# Substitutions in an antibody Fv modelled against an acyl carrier protein

The starting design was an antibody Fv modelled with both variable domains against a largely helical acyl carrier protein from the Patescibacteria group. All structures and binding effects here were computed, and none should be taken as an experimental result.

Target sequence: MTDTEILEEIKAIIEKQFGIEHENIEEDMELDQDLNITDLEIDDLISAIEYKYDIKIPEEKAADLVKVSDLVAYVYENINKTI

Starting Fv: VH: EVQLQESGPSLVKPSQTLSLTCSVTGDSRRANFWSWIRKFPGNKLEYMGYINQRGITVYHPSLKSRISITRDTSKNQYYLQLNSVTTEDTATYYCASTDLPVWGAGTTVTVSS VL: DIVLTQSPATLSVTPGDSVSLSCRASQSVGTDLHWYQQKSHESPRLLIKYASRLMSGIPSRFSGSGSGTDFTLSINSVETEDFGMYFCQQDYNLILTFGGGTKLEIK

Predicted structure:
């Protein structure tokens, strides 16, 4: 999968879970500051991403995922390692 | 470990409001959506709508004027109201979280005079 | 809304046969297509998530393939417990939909 395809899928997850319209989500936005997604809600978002892509996001790595683009990059790097 | 149970009337008269309750037990914190789905006679499934963790609802367009999905998070319960029912609303009604996934056992509702 | 068309409507087979069930979407759903089994008097059971990923506890004779608009559920060597209804379901957009179903029945 390309990072562009992953970006669109992550936007869809965010829209469905939190009601944030797809066109209002940009890859450089911060989850907390720009999208108003709380720390508890970020945990739920991480869980949804793990479920969709069959990946694990350790808590110490999750703390580094501040922007939408950070989520996309993590998924891109980890989904491509499933051989 | 998460269980859902639908409850409500099994018989409703035409033009009345159908009201159903979904009671959730167990650790449901991974569920992000709570859905209502129905199965018609003839084995056709219809996704009616959902309520997300922020209380935002999305409804199938064909039901939008008649449907209401609500919740009481303190009771961990989710509710369906379907107004102005007709015999065409006779179905088995399920609550579900499709992202866990988990489905209730379903409750059969007949709309008849 | 996205229409899912399943074919055939009914598939009559003998246990031991291998079968394929089709689901066609009216527009691309990427891989956001899931397969459910529903036996008489039971709730639907998720078999395959995201086109091809087998759920835990589902026998390996079940498999899924496809992306975009064309999807297939395959059952290698049907067993008597497999008879029932099969539905595809998409969650690509906010309006979730089901296919019309395929009935798998004994010949």
């Amino acid at each position: 999968m390309t990072d562009t395809e992953i970006l669109e899928e992550i936007k869809a997850i965010i829209e469905k879970q939190f009601g944030i319209e797809h066109e209002n989500i940009e890859e450089d936005m911060e989850l907390d500051q720009d999208l108003n997604i709380t720390d508890l809600e970020i945990d739920d978002l991480i869980s949804a991403i793990e479920y969709k892509y069959d990946i694990k996001i350790p808590e110490e790595k999750a703390a580094d995922l501040v922007k939408v683009s950070d989520l996309v990059a993590y998924v891109y790097e980890n989904i491509n390692k499933t051989i | 470990e998460v269980q859902l149970q639908e409850s409500g009337p099994s018989l409703v008269k035409p033009s009345q409001t159908l009201s159903l309750t979904c009671s959730v037990t167990g650790d449901s914190r991974r569920a992000n959506f709570w859905s209502w789905i129905r199965k018609f006679p003839g084995n056709k499934l219809e996704y009616m709508g959902y309520i997300n963790q922020r209380g935002i609802t999305v409804y199938h367009p064909s039901l939008k004027s008649r449907i209401s999905i609500t919740r009481d998070t303190s009771k961990n319960q989710y509710y369906l109201q379907l107004n102005s029912v007709t015999t065409e609303d006779t179905a088995t009604y399920y609550c579900a979280s499709t992202d866990l996934p988990v489905w209730g056992a379903g409750t059969t509702v007949t709309v008849s005079s | 809304d996205i229409v899912l068309t399943q074919s055939p409507a009914t598939l009559s087979v003998t246990p031991g046969d291998s079968v394929s069930l089709s689901c066609r979407a009216s527009q691309s759903v990427g891989t956001d297509l899931h397969w459910y089994q529903q036996k008489s008097h039971e709730s639907p059971r998720l078999l395959i998530k995201y086109a091809s990923r087998l759920m835990s506890g589902i026998p390996s004779r079940f498999s899924g393939s496809g992306s975009g608009t064309d999807f297939t559920l395959s059952i290698n060597s049907v067993e008597t417990e497999d008879f029932g209804m099969y539905f595809c379901q998409q969650d690509y957009n906010l309006i979730l939909t089901f296919g019309g179903g395929t009935k798998l029945e004994i010949k």

Numbering runs sequentially along each chain, with binder residues marked VH or VL.

In CDR-H2, VH Asn52 hydrogen-bonded to the backbone of target Lys16 and Gln17. VH Arg54 did the same at target Phe18 and Asn36 and formed a salt bridge with Glu41. The light chain covered target Tyr51 through Asp54, with VL Asp32 pairing with Lys52, and VL Lys49 and Arg53 with Asp54. Each mutant was compared with the parent sequence, meaning the best design up to that point.

## VH R29F, N32S, Y50R and VL R53K

These four substitutions reduced predicted binding. VL Arg53 had engaged target Lys52, Tyr53 and Asp54, whereas lysine only grazed them. VH Ser32 hydrogen-bonded to target Gln17, and VH Phe29 found no lasting partner. VH Arg50 traded tyrosine's packing against target Lys16 for a backbone hydrogen bond, while VH Asn52 lost its own bond there, so the gains apparently fell short of the losses.

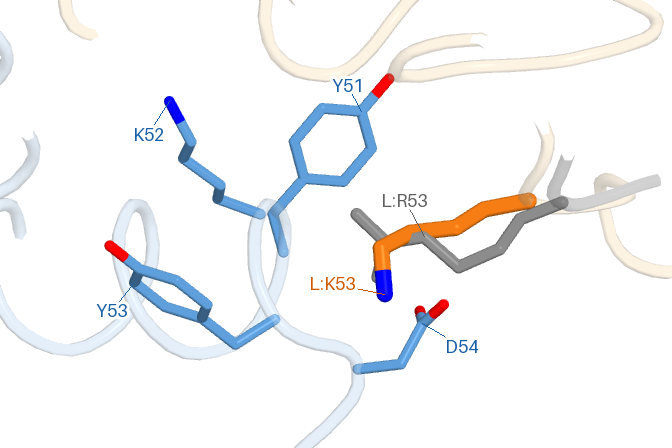
VL R53K beside target Tyr51 through Asp54, with the old side chain gray, the new one orange and target residues blue. The close-ups each come from a single predicted structure, whose polar contacts are dashed; the description keeps to bonds found in a majority of the models.

## VH N52A and R54H

Predicted binding was sharply reduced by this pair. VH Ala52 still touched target Gln17, but a methyl side chain cannot hydrogen-bond to the backbone. The shorter VH His54 bonded to target Asp44 while giving up arginine's backbone bonds and the Glu41 salt bridge. Losing both polar anchors probably explained the drop.

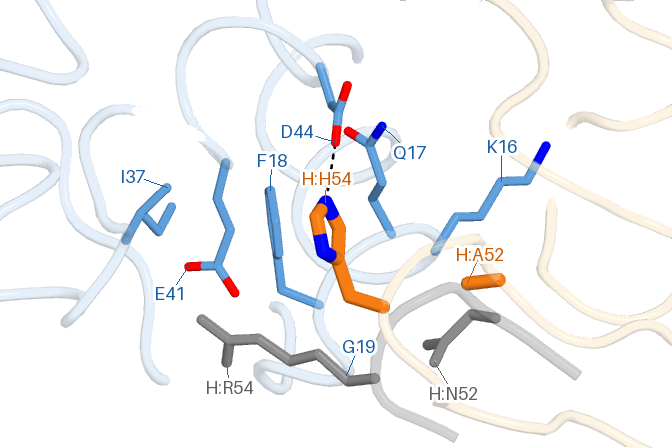
VH N52A and R54H near target Lys16, Gln17, Phe18, Glu41 and Asp44.

## VH Y50Q and Q53R

This mutant had reduced predicted binding. VH Arg53 turned glutamine's hydrogen bond with target Asp44 into a salt bridge, but no longer lay against Phe18. VH Gln50 lost the ring's contact with target Lys16, and VH Asn52 lost its backbone bond there. An attractive charge pair evidently could not rescue the combination.

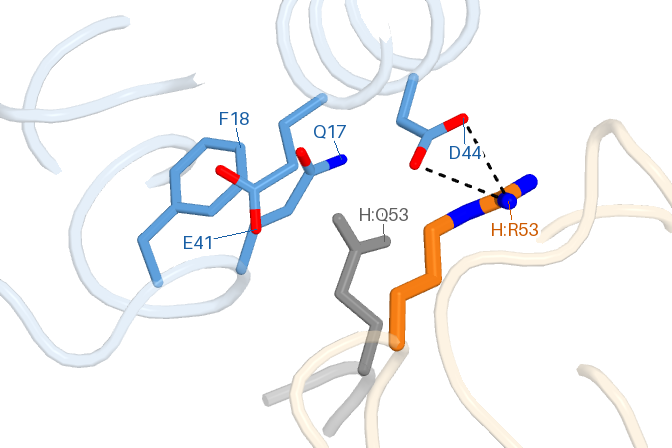
VH Q53R with target Gln17, Phe18, Glu41 and Asp44.

## VH R54K and VL D91T

Together, these reduced predicted binding. VH Lys54 kept the salt bridge to target Glu41 but lost the backbone bonds to Phe18 and Asn36. VL Thr91 gained a backbone hydrogen bond with target Lys16, which VH Tyr50 stopped touching. Arginine's branched guanidinium can donate bonds across a wider span than lysine's amine, suggesting that charge alone was insufficient.

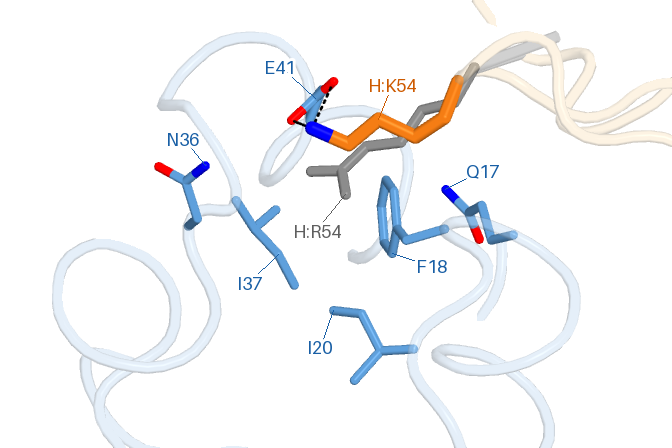
VH R54K near target Phe18, Asn36 and Glu41.

## VH F33M, Q53L and VL G30L, N93G

With these four substitutions, predicted binding improved, and the mutant became the parent sequence. VL Leu30 lay against target Glu5 and Glu9, where glycine had made no lasting contact. Neighboring VL Thr31 gained a hydrogen bond to target Glu9, and VL Tyr92 a backbone bond with Lys16.

VH Leu53 kept contact with target Asp44 without glutamine's hydrogen bond, while VH Met33 and VL Gly93 only brushed Lys16. Covering the hydrocarbon stems of the glutamates plausibly helped, although no substitution was isolated.

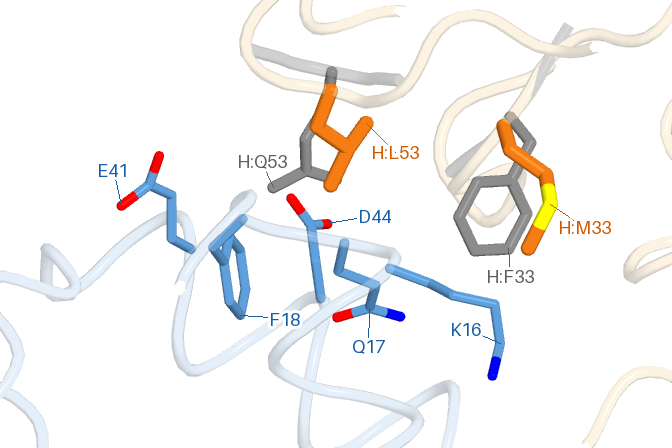
VH F33M and Q53L with target Lys16, Gln17, Phe18, Glu41 and Asp44.

## VH M33E, L53Y and VL Y50E, Y92Q

Predicted binding was greatly reduced here. VH Glu33 and VL Glu50 formed salt bridges with target Lys16 and Lys52, respectively, and VH Tyr53 shifted contact from Asp44 to Phe18 and Glu41. However, VL Glu50 lost tyrosine's contact with target Tyr51 and sat near the like-charged Glu9, while VL Gln92 lost the backbone bond with Lys16. Repulsion and the cost of desolvating new charges may have outweighed the bridges.

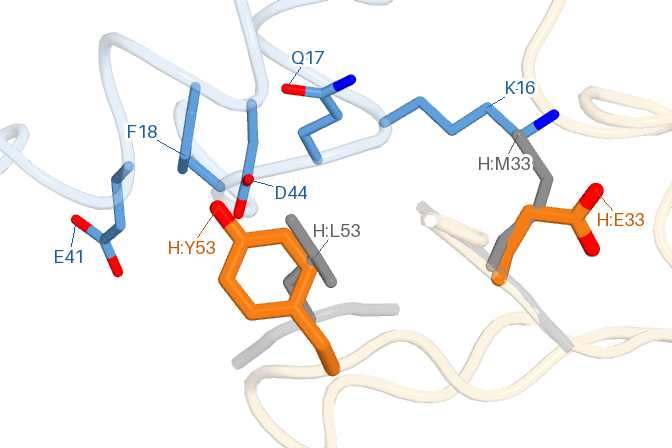
VH M33E and L53Y near target Lys16, Phe18, Glu41 and Asp44.

## VH N32F and VL L30D

The two substitutions reduced predicted binding. VH Phe32 reached target Ala48 but could not keep the hydrogen bond that asparagine made to Gln17 in this parent. VL Asp30 replaced leucine's packing with a negative charge beside target Glu9, and VL Thr31 lost its bond to that glutamate. This again hinted that the patch disfavored additional acids.

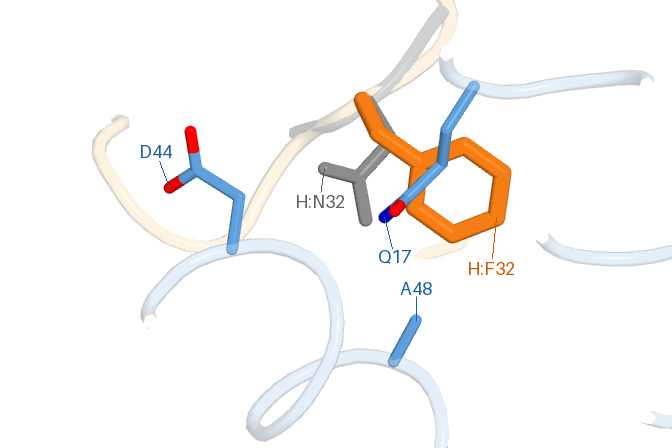
VH N32F with target Gln17, Asp44 and Ala48.

## VH N52V and R54K

The result was a large reduction in predicted binding. VH Val52 and Lys54 preserved contact with target Gln17 and Phe18 and the Glu41 salt bridge, yet both lost their hydrogen bonds to the target backbone. As with the alanine and histidine pair, occupying the space seemed a poor replacement for those bonds.

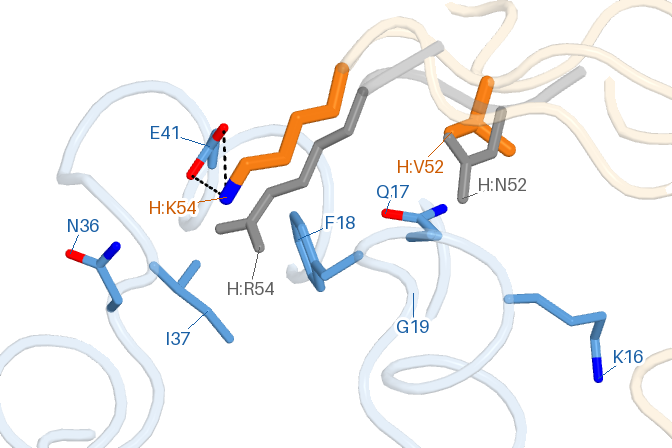
VH N52V and R54K near target Lys16, Gln17, Phe18, Asn36 and Glu41.

## VH M33F, L53Q, V58I and VL L30G

Three reversions plus V58I left predicted binding reduced. VH Gln53 recovered its hydrogen bond to target Asp44, while VH Phe33 and Ile58 made no persistent contact. VL Gly30 gave up target Glu5 and Glu9, and the VL Thr31 bond disappeared too, consistent with leucine supporting this edge of the interface.

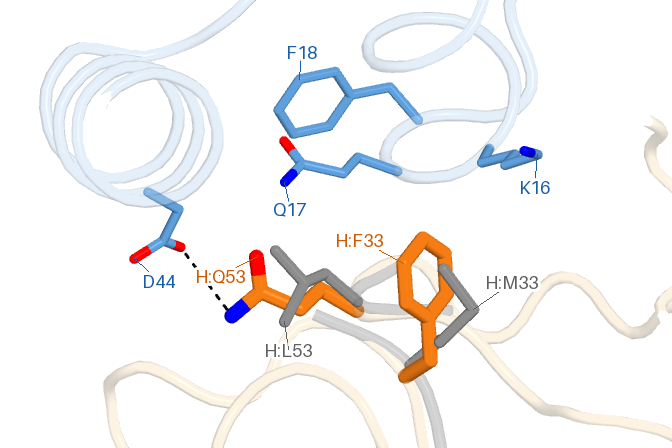
VH M33F and L53Q with target Lys16, Gln17, Phe18 and Asp44.

## VL D32Y and Y50W

These aromatic substitutions strongly reduced predicted binding. VL Tyr32 removed a like charge near target Glu9 and bonded to its backbone, but sacrificed the Lys52 salt bridge. VL Trp50 kept contact with target Lys52 but not Tyr51. VL Leu30 and Lys49 also lost interactions, so the bulkier rings may have displaced their neighbors.

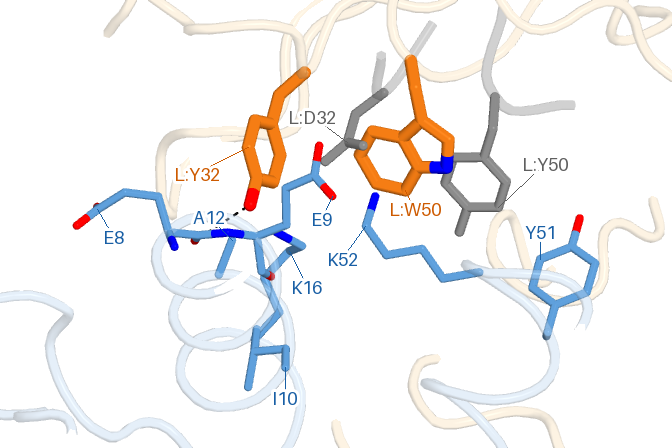
VL D32Y and Y50W near target Glu9, Ala12, Tyr51 and Lys52.

## VH D99N and VL Y92L

Predicted binding improved with this pair, which was carried into the parent sequence. In CDR-H3, neutral VH Asn99 settled against target Tyr51, which aspartate had only skimmed, and VH Pro101 joined it. VL Leu92 kept the backbone bond with target Lys16 and added contact with Glu9. Closer packing probably compensated for losing the salt bridge between VL Arg53 and target Asp54.

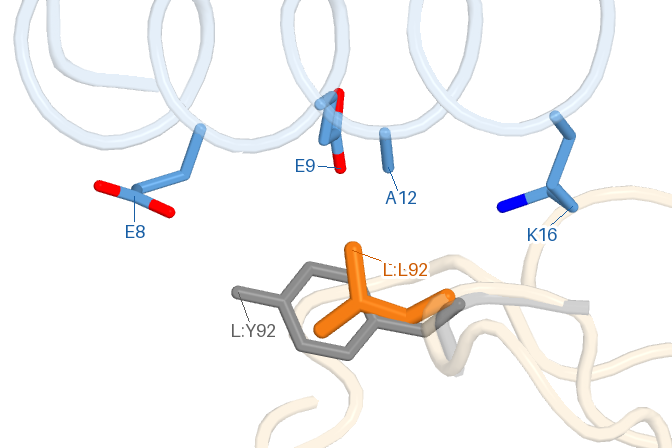
VL Y92L with target Glu8, Glu9, Ala12 and Lys16.

## VH L53Q and VL L30G, G93N, L96G

This set reduced predicted binding by a wide margin. VH Gln53 hydrogen-bonded to target Asp44, and VL Asn93 made a backbone bond with Lys16. The new glycines, however, removed the VL Leu30 contacts with target Glu5 and Glu9 and the VL Leu96 contact with Lys16. Lost nonpolar coverage was a likely cause, perhaps compounded by VH Arg54 losing its bond to target Phe18.

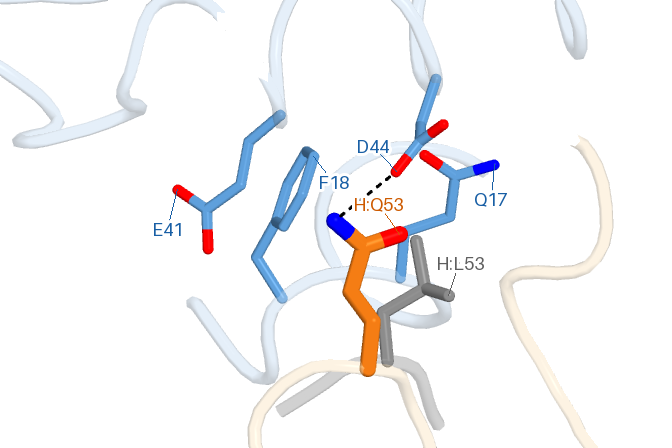
VH L53Q with target Gln17, Phe18, Glu41 and Asp44.

## VH Y50R and VL D32S, R53L, L96F

Predicted binding was heavily reduced, and the modelled placement was too uncertain to interpret. In the parent, VH Tyr50 and VL Leu96 had rested against target Lys16, while VL Asp32 and Arg53 had engaged Lys52. All were replaced at once, so the contacts could not identify a cause.

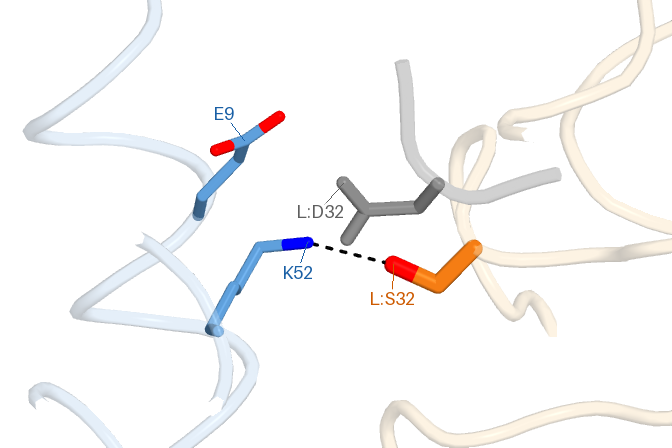
VL D32S with target Glu9 and Lys52.

## VH M33Q and VL L92N

Making both positions polar markedly reduced predicted binding. VH Met33 had rested against target Lys16 in this parent, but glutamine did not stay there. VL Asn92 lost leucine's contact with target Glu9 and its backbone bond with Lys16, and VH Tyr50 also left that lysine. Its long hydrocarbon stem appeared to suit nonpolar neighbors.

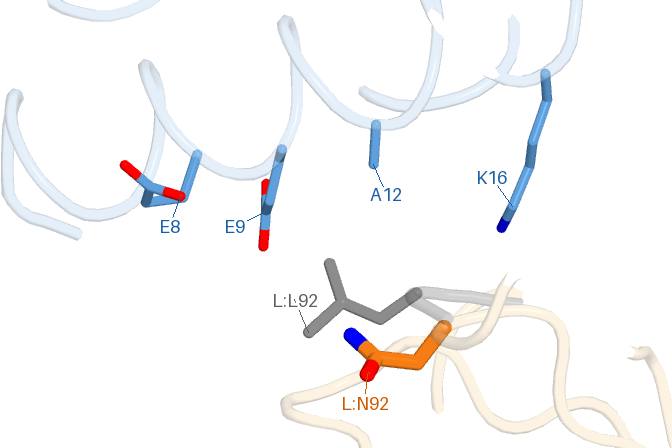
VL L92N with target Glu8, Glu9, Ala12 and Lys16.

## VL Y50Q and L94Y

This mutant showed improved predicted binding and became the parent sequence. VL Gln50 gave up tyrosine's contact with target Tyr51 but hydrogen-bonded to both Glu9 and Lys52. A neutral amide can donate to an acid and accept from an amine, without the repulsion seen with glutamate here. VL Tyr94 extended leucine's contact with target Glu15 to Lys16. Either substitution, or both, could have supplied the gain.

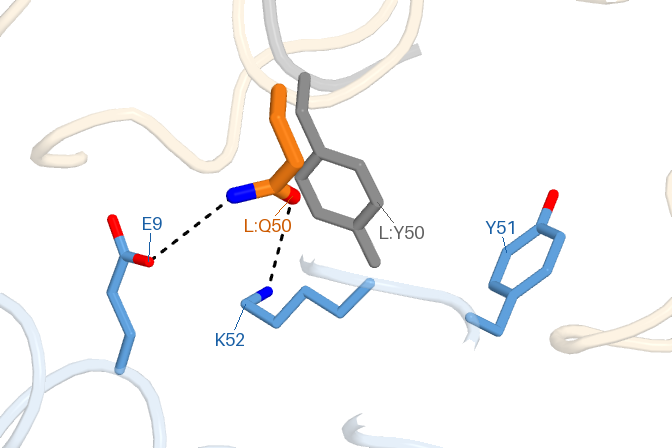
VL Y50Q with target Glu9, Tyr51 and Lys52.

## The resulting design

The best design overall carried VH F33M, Q53L and D99N with VL G30L, Y50Q, Y92L, N93G and L94Y. Its predicted binding was greatly improved over the start, and its interface was modelled with confidence.

Final Fv: VH: EVQLQESGPSLVKPSQTLSLTCSVTGDSRRANMWSWIRKFPGNKLEYMGYINLRGITVYHPSLKSRISITRDTSKNQYYLQLNSVTTEDTATYYCASTNLPVWGAGTTVTVSS VL: DIVLTQSPATLSVTPGDSVSLSCRASQSVLTDLHWYQQKSHESPRLLIKQASRLMSGIPSRFSGSGSGTDFTLSINSVETEDFGMYFCQQDLGYILTFGGGTKLEIK

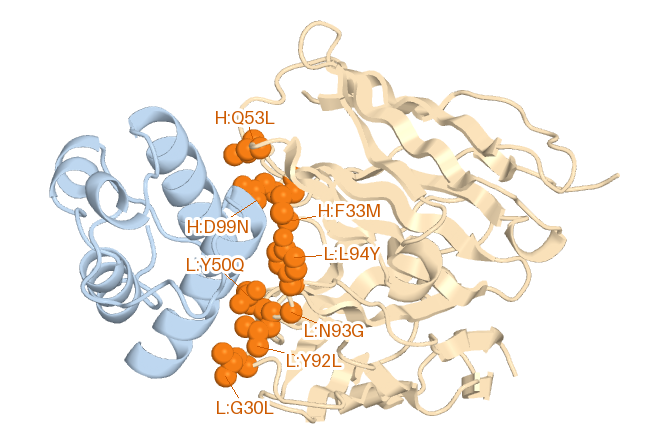
The whole final complex, with the target pale blue, the binder pale orange and side chains that differ from the start as orange spheres.

## What this target wants from a binder

The predictions favored hydrogen bonds to the exposed backbone of target Lys16 through Phe18 and Asn36, supplied by VH Asn52 and Arg54, with the arginine also pairing with Glu41. Around target Lys16 they favored nonpolar or aromatic side chains, namely VH Met33 and Tyr50 and VL Tyr94 and Leu96.

Target Glu5 and Glu9 suited leucine packing from VL positions 30 and 92, together with neutral hydrogen-bond partners at VL Thr31 and Gln50. VL Asp32 and Lys49 retained salt bridges to target Lys52 and Asp54, while VH Pro101 covered Tyr51.

The mutants suggested avoiding extra acids near target Glu9, paired bulky replacements at VL positions 32 and 50, glycine in place of contacting leucines, and loss of the CDR-H2 backbone bonds. Because substitutions were always made in groups, these preferences for individual positions remain inferences.